Interviewer: This site on a bacterial thioesterase domain-containing protein mixes greasy side chains, exposed backbone and scattered charges. How does a small helical binder cover the greasy parts while giving the polar groups partners? Here are the sequences.

Target: MIGNEPAGLGDTLGFVRIVTMEPGRASLEYRCGLHMCHSGGIAQGGFVAGWIDAAMAHAVIAKVGTDTVPMSLELKISYFAPTIPGLVIAEGWIENGGGRTLFAEGRLLDTNGKVLAKGTSTIRLLETKRVEQMTAS

Starting binder: SDDEGLTKEQKLEKFRIGYNLLSDKLRKIRHYHNRGDDKGFDKTVDELKAKYKKAGLSKKMIDKVVRKFFIMMGESPKAKQKVLKRLNQ

Predicted structure:
């Protein structure tokens, strides 16, 4: 029972499982619930963005490891079709970049493989120790 | 156990399998920790240990799975460290 405790980020976004994970590419399964929707059944764009952003971040982590934190500097989402309640797949991959700046792309698919949205991100790599220092104050 | 002979892709596949296998138990562990339910916490950690041993996952892989779970769920550093400590017992 989780009723009196704030839900974690993964639960809030409806995370189900990691579908694929390889260096520079990842896909995640999410459940779009009614609590994410406005207008009686269409997911708010922020959840769509959150799913695609997470997939791109996982693609980066799969390549560079957990000693770094991928920080999105820019996130752009193009919405092609509405997302409705049910399962969706968010895919992310590294398109280009090196050193501490990576350019990732991603997309959201329904269970039939229809592309519902796409995204791009400029991602800065920070050391996990440095990020923990910034949040410890 | 020893993962040194595995490619990066093989390690990521084992991580994916382990994360998907254990995530529900880890959700319960986080829940019990946040409620202060030590009995539920300890019991669920014991169930987690049995499950990953039955699946043949190494302690090193389980460490990565646990750490990633708490990052994805929005950090609970005390719960993470308590779980990691208990898994070494």
């Amino acid at each position: 029972m989780i009723g009196n405790e704030p839900a974690g980020l993964g639960d809030t976004l409806g995370f189900v499982r990691i579908v694929t994970m390889e260096p520079g590419r990842a896909s995640l399964e999410y459940r779009c619930g009614l609590h994410m929707c406005h207008s009686g059944g269409i997911a708010q764009g922020g959840f769509v963005a959150g799913w695609i952003d997470a997939a791109m971040a996982h693609a980066v982590i799969a390549k560079v490891g957990t000693d770094t934190v991928p920080m999105s500097l820019e996130l752009k989402i193009s919405y092609f079709a509405p997302t409705i309640p049910g399962l969706v797949i968010a895919e992310g991959w590294i398109e280009n970049g090196g050193g501490r700046t990576l350019f990732a792309e991603g997309r959201l698919l329904d269970t039939n493989g229809k592309v519902l949205a796409k995204g791009t991100s400029t991602i800065r790599l920070l050391e996990t120790k440095r990020v923990e220092q910034m949040t410890a104050s | 156990s020893d993962d040194e002979g595995l490619t990066k892709e093989q390690k990521l596949e084992k991580f994916r399998i382990g994360y998907n296998l254990l995530s529900d138990k880890l959700r319960k562990i986080r829940h019990y920790h946040n409620r202060g339910d030590d009995k539920g916490f300890d019991k669920t950690v014991d169930e987690l240990k049995a499950k990953y041993k039955k699946a043949g996952l190494s302690k090193k892989m389980i460490d990565k799975v646990v750490r990633k779970f708490f990052i994805m769920m929005g950090e609970s550093p005390k719960a993470k460290q308590k779980v990691l400590k208990r898994l070494n017992q």

Designer: The binder lays its first helix across the target's strands and brings its third helix up to target H58. Structures and effects on binding here are all computed, not measured. Each variant is compared with the template, the best design so far, and every swap is in the binder.

Interviewer: Take K8→R/R16→K. K8 touches target P23 and K63, bonding to the latter's backbone. R16 lies on target I18 and T20, near the like charge of target R17. Good or bad for binding?

Designer: Neither, by prediction, so the template stays. R8 hydrogen-bonds to the backbone of target A62 instead. K16 keeps the packing and bonds to target V19's backbone. Both remain long and positive, which probably makes them fair substitutes.

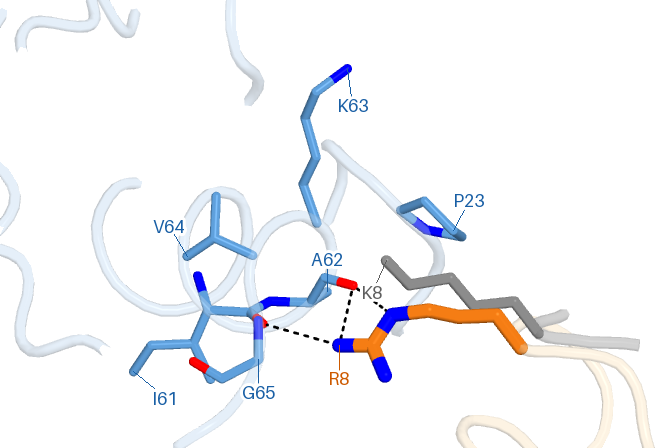
K8→R near target P23, A62 and K63, with the old side chain gray, the new one orange and target residues blue. Each close-up shows one of several predicted models, with close polar atoms joined by dashes; the text goes by what most predictions agree on, which may be fewer bonds.

Interviewer: In M73→K/G74→Y, M73 rests on target G10 and D11 with a backbone bond to L9, which G74 only grazes. Does the association become less stable?

Designer: Yes, far less in the prediction, which finds no reliable placement for the binder. A tyrosine may not fit where a loop has glycine, but the lysine could also be responsible.

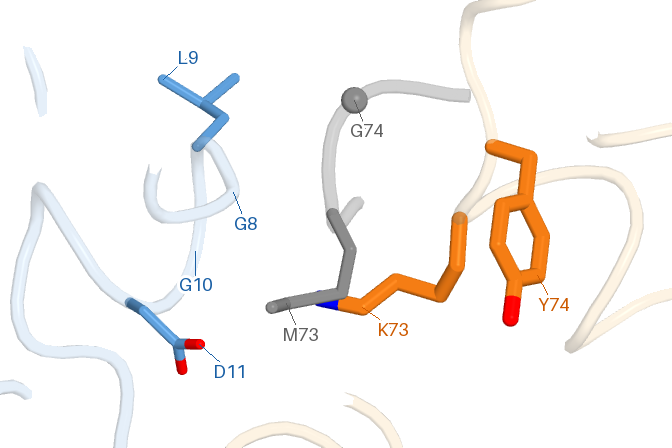
M73→K/G74→Y laid onto the template's pose, beside target G8 through D11.

Interviewer: Next is S23→N/M73→Q. S23 has no steady target contact, and M73 sits against target L9 through D11. True or false: the binder no longer binds as well as the template.

Designer: False; it is predicted to bind better, and this becomes the template. N23 reaches target F15, and Q73 hydrogen-bonds to target G10's backbone. Added reach and an amide facing exposed backbone could both help, so neither gets sole credit.

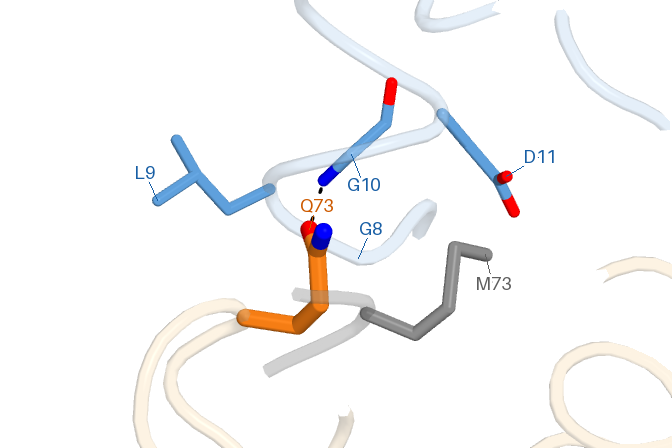
M73→Q beside target G8 through D11.

Interviewer: R16→A shortens the side chain lying on target I18 and T20. Does that leave binding intact?

Designer: No, it impairs predicted binding. A16 touches target I18 but loses T20. Covering the strand apparently matters more than relieving any repulsion from target R17.

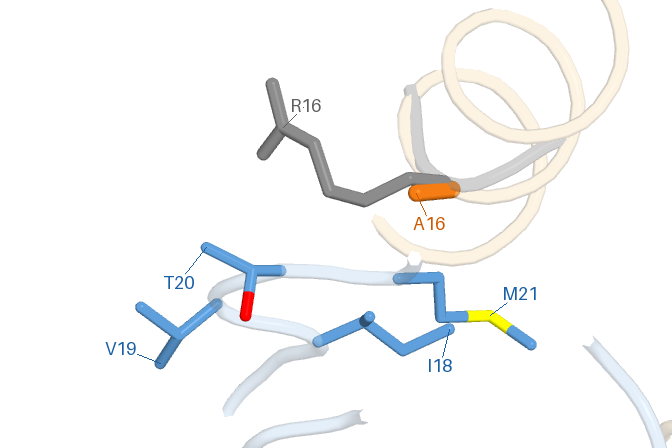
R16→A over target I18 through M21.

Interviewer: K64 just brushes target T66. Any binding penalty from K64→G?

Designer: None predicted, and no bonus either, so it isn't kept. G64 has no steady contact, and the lysine seems to contribute little.

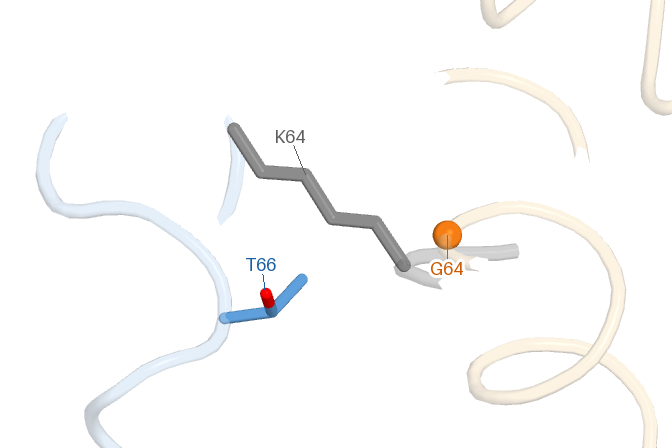
K64→G near target T66.

Interviewer: What about L12→M/Q81→I? L12 nestles among target M21, E22, P23 and A62, while Q81 hardly reaches target E132. Good or bad?

Designer: Very bad, as modelled. M12 retains only target M21 and A62, and I81 finds no steady partner. Binder K8 and E9 lose packing too. I suspect leucine's branched shape seats this end of the helix, though the second swap clouds that.

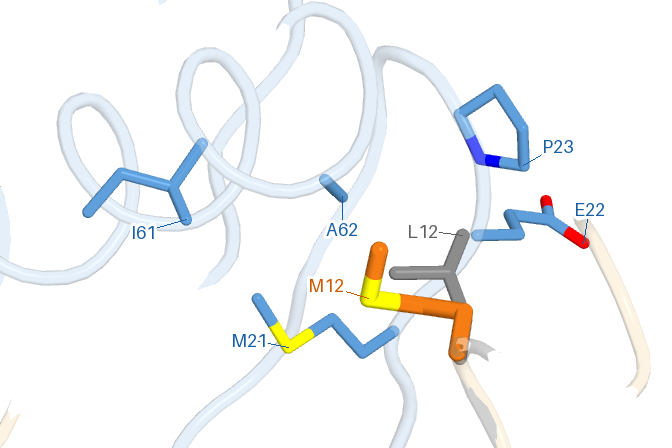
L12→M among target M21, E22, P23 and A62.

Interviewer: With R30→K/S76→A, R30 starts out bonded to target P6's backbone, and S76 has no steady contact. Is the association less stable?

Designer: Yes, its predicted stability falls. K30 merely skims target A7 and G8, and A76 stays out of contact. The lost hydrogen bond may matter, but so may the change in the binder's loop, or binder K68 leaving target H58.

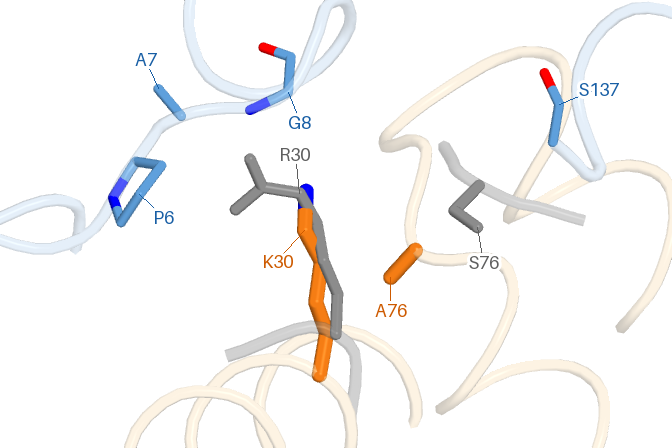
R30→K/S76→A with target P6, A7, G8 and S137.

Interviewer: L12→F/E75→Q changes the leucine between target M21 and A62, plus a glutamate grazing target G8. True or false: it no longer binds as well as the template.

Designer: True, it is expected to bind far less well. F12 keeps target P23 and A62 but loses M21 and E22, while Q75 still only grazes G8. Binder K8 and E9 lose contacts again, suggesting that the ring displaces its neighbours.

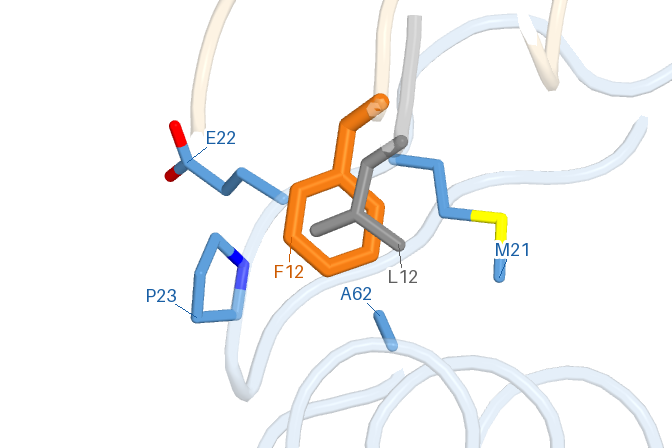
L12→F beside target M21, E22, P23 and A62.

Interviewer: Now K8→Y/K68→M. K8 contacts target P23 and K63, and K68 both touches and hydrogen-bonds to target H58. Is binding left intact?

Designer: Yes, and the prediction improves, making this the template. Y8 lies against target P23 and A62 and bonds to A62's backbone. M68 covers target H58 and I61. Both trade a charge for a side chain that probably suits these largely nonpolar surfaces better. Binder R30 also gains a salt bridge to target D11.

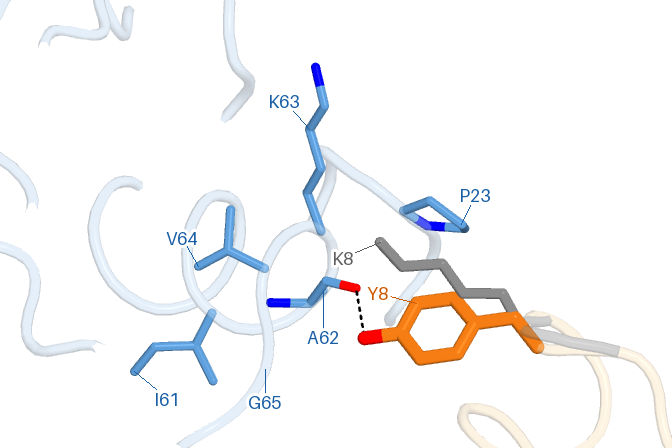
K8→Y near target P23, A62 and K63.

Interviewer: Consider R16→L/G74→F, replacing the arginine on target I18 and T20 and the glycine by target L9. Any penalty?

Designer: Yes, a large predicted penalty, with no dependable pose. That has now happened with both aromatic replacements of G74, so I suspect the loop needs its small, flexible glycine. Losing R16 could contribute as well.

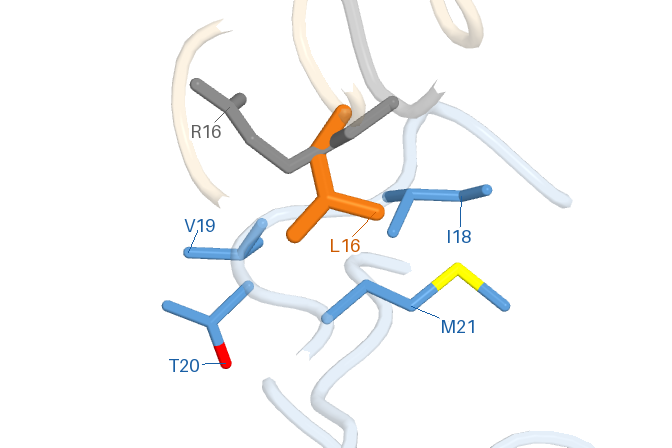
R16→L laid onto the template's pose, over target I18 through M21.

Interviewer: In N20→V/M72→Q, N20 touches target R17 and I18 and bonds to I18's backbone, while M72 leans on target H58. Good or bad?

Designer: Neither, in the model, and the template stands. The binder shifts, putting V20 on target I18 and M21, and Q72 on target I61. Binder Y8 loses its packing while binder F15 gains some, so the changes may cancel.

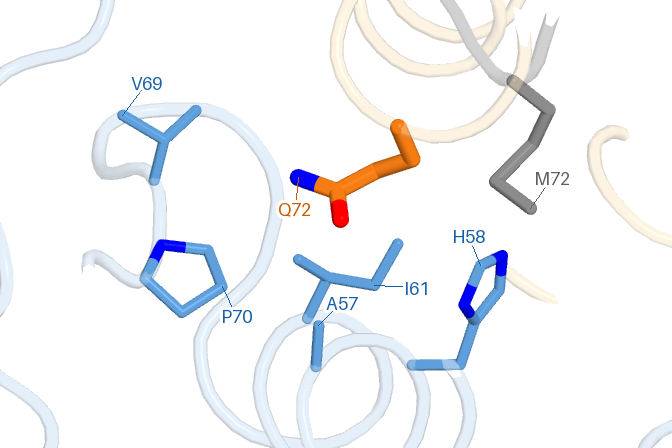
M72→Q near target H58 and I61.

Interviewer: L12→A/R27→Q alters the leucine on target E22, P23 and A62 and an arginine salt-bridged to target D11. Does the association lose stability?

Designer: Yes, a great deal by prediction. A12 scarcely reaches target M21, and Q27 only skims target I2, G10 and D11. Binder Y8 and E9 lose contacts too. Giving up both nonpolar packing and a charge pair probably explains it, in unknown proportions.

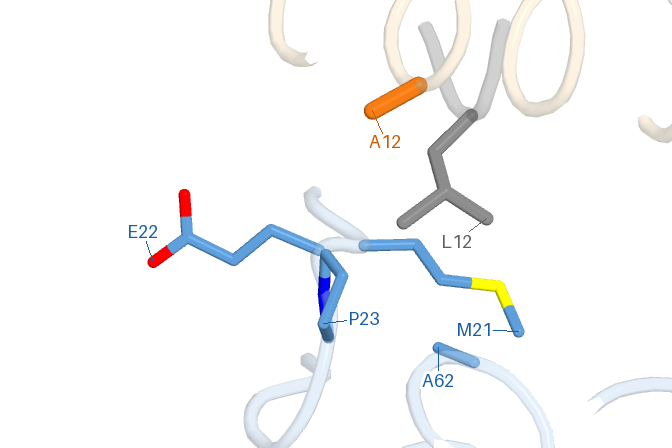
L12→A facing target M21, E22, P23 and A62.

Interviewer: R30 also pairs with target D11. True or false: with R30→Y, the binder no longer matches the template.

Designer: False; predicted binding is just as good, though the swap isn't adopted. Y30 lies on target A7 and G8. That packing may offset the lost salt bridge, so arginine isn't essential here.

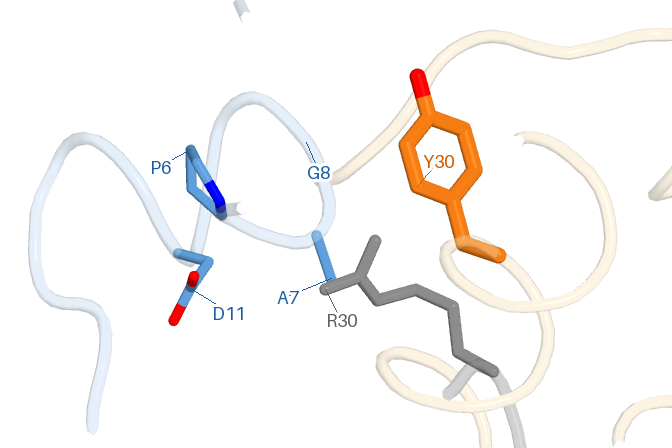
R30→Y near target A7, G8 and D11.

Interviewer: Q73 touches target G10 and has a backbone bond to target L9. Does Q73→V leave binding intact?

Designer: Yes, essentially untouched in the prediction, and we keep the template. V73 has little contact, but binder R27 gains a bond to target G10's backbone and binder M72 reaches target A54 and A57. Those may compensate, which argues against needing an amide at 73.

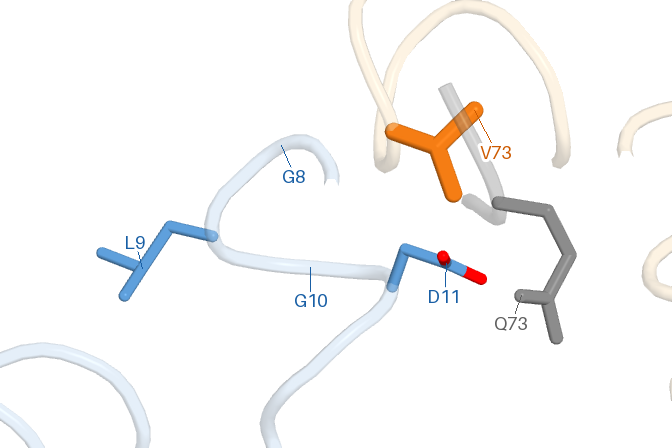
Q73→V beside target G8 through D11.

Interviewer: Try L12→F/Y19→H. L12 sits on target E22, P23 and A62, and Y19 on target F15 and I18. Any penalty?

Designer: Yes, a heavy computed penalty. Both new residues keep those partners, and F12 adds target M21, so their own contacts don't explain it. Binder Y8 loses target A62 and binder E9 loses P23, again suggesting that a ring at 12 unsettles its neighbours.

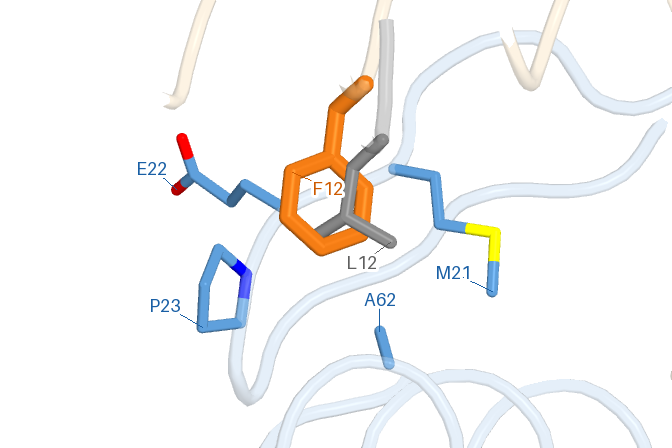
L12→F among target M21, E22, P23 and A62.

Interviewer: For M68→I/M72→R, both methionines touch target H58, and M68 also touches I61. Good or bad?

Designer: Neither, as predicted, so nothing carries forward. I68 contacts target I61 and T66, while R72 covers target H58 and I61. Arginine's long carbon stem can plausibly stand in for methionine, leaving the patch covered.

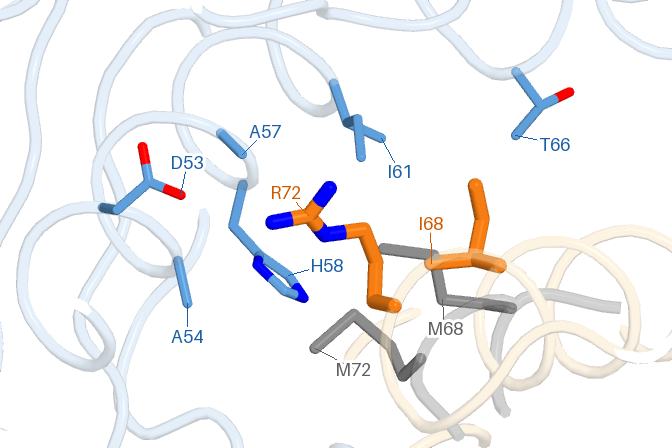
M68→I/M72→R near target H58, I61 and T66.

Interviewer: R16→S/H31→M changes the arginine on target I18 and T20 and a histidine against target I2 and E5. Is the association less stable?

Designer: Yes, the modelled complex is less stable. S16 holds only target I18, and M31 has no steady contact. This echoes alanine at 16, supporting a need for length, although losing the histidine may add to the cost.

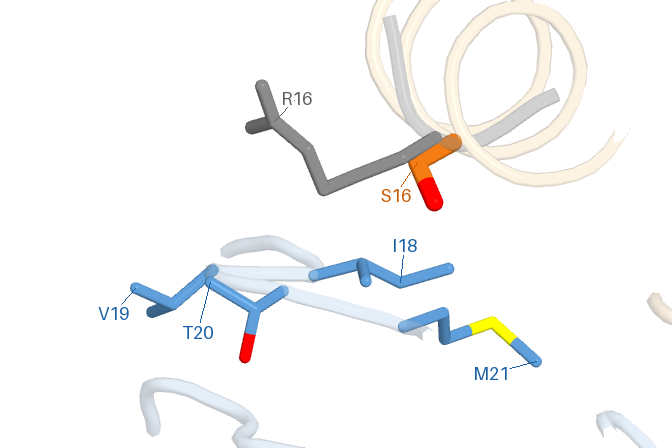
R16→S over target I18 through M21.

Interviewer: Then L12→N/Q73→N, where L12 contacts target E22, P23 and A62, and Q73 contacts target L9 and G10. True or false: it binds less well than the template.

Designer: True, and the predicted drop is large. N73 keeps the backbone bond to target L9 and bonds to G10, but N12 retains only target E22. Binder Y8 and E9 lose contacts once more. Since 73 tolerates valine, the likelier cause is a polar amide at the mostly greasy site facing 12.

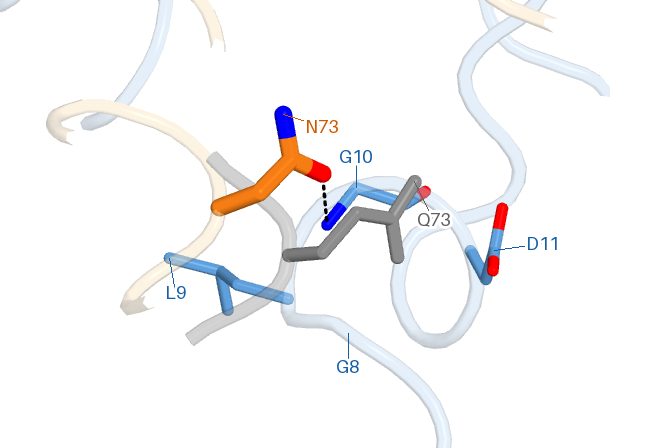
Q73→N beside target G8 through D11.

Interviewer: L26 makes no steady target contact. Does L26→R leave binding intact?

Designer: Yes, and it improves predicted binding, so it becomes the template. R26 reaches target G10 and D11 and forms a salt bridge with D11. Binder Y19 also gains a hydrogen bond to target H58. This swap stands alone, so the gain is its own, probably because a long, positive side chain reaches an acid that leucine cannot pair with.

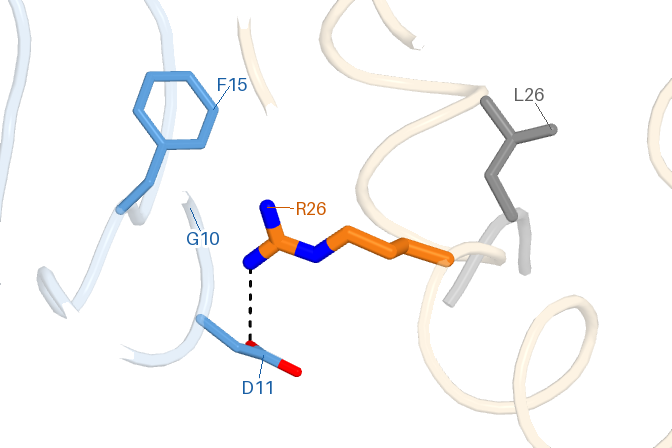
L26→R with target G10, D11 and F15.

Interviewer: Which design comes out best overall?

Designer: That one, carrying K8→Y/S23→N/L26→R/K68→M/M73→Q. Its interface is confidently modelled, and it is predicted to bind far better than the starting design.

Final binder: SDDEGLTYEQKLEKFRIGYNLLNDKRRKIRHYHNRGDDKGFDKTVDELKAKYKKAGLSKKMIDKVVRMFFIMQGESPKAKQKVLKRLNQ

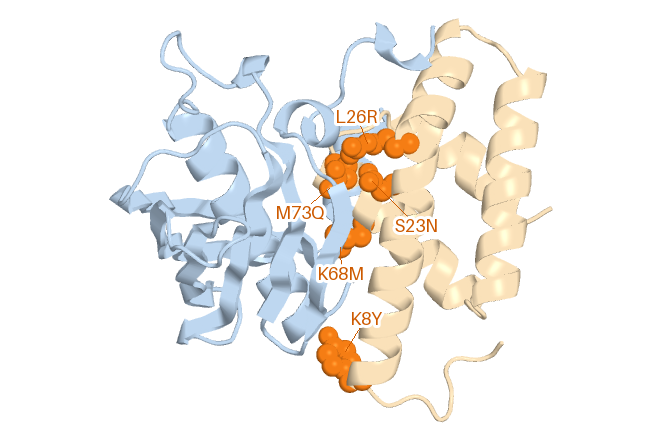
The whole final complex, with the target pale blue, the binder pale orange and the side chains that differ from the start as orange spheres.

Interviewer: So what does this target want from a binder?

Designer: The predictions favor leucine at binder position 12, set among target M21, E22, P23 and A62, with tyrosine at 8 beside it. Every variant replacing that leucine fares far worse, though each carries a second swap. Position 16 wants a long side chain, arginine or lysine, across target I18 and T20.

Further along that helix, binder Y19 covers target F15 and I18, while binder N20 and N23 hydrogen-bond to the strand's backbone. Target D11 favors positive partners: arginine at 26 joins those at 27 and 30, although 30 also accepts tyrosine. On the third helix, positions 68 and 72 suit side chains with enough nonpolar length to cover target H58 and I61, while 64 and 73 are more forgiving.

The predictions argue against changing the size, shape or polarity of L12, against shortening 16 and, less certainly, against putting an aromatic ring in place of binder G74.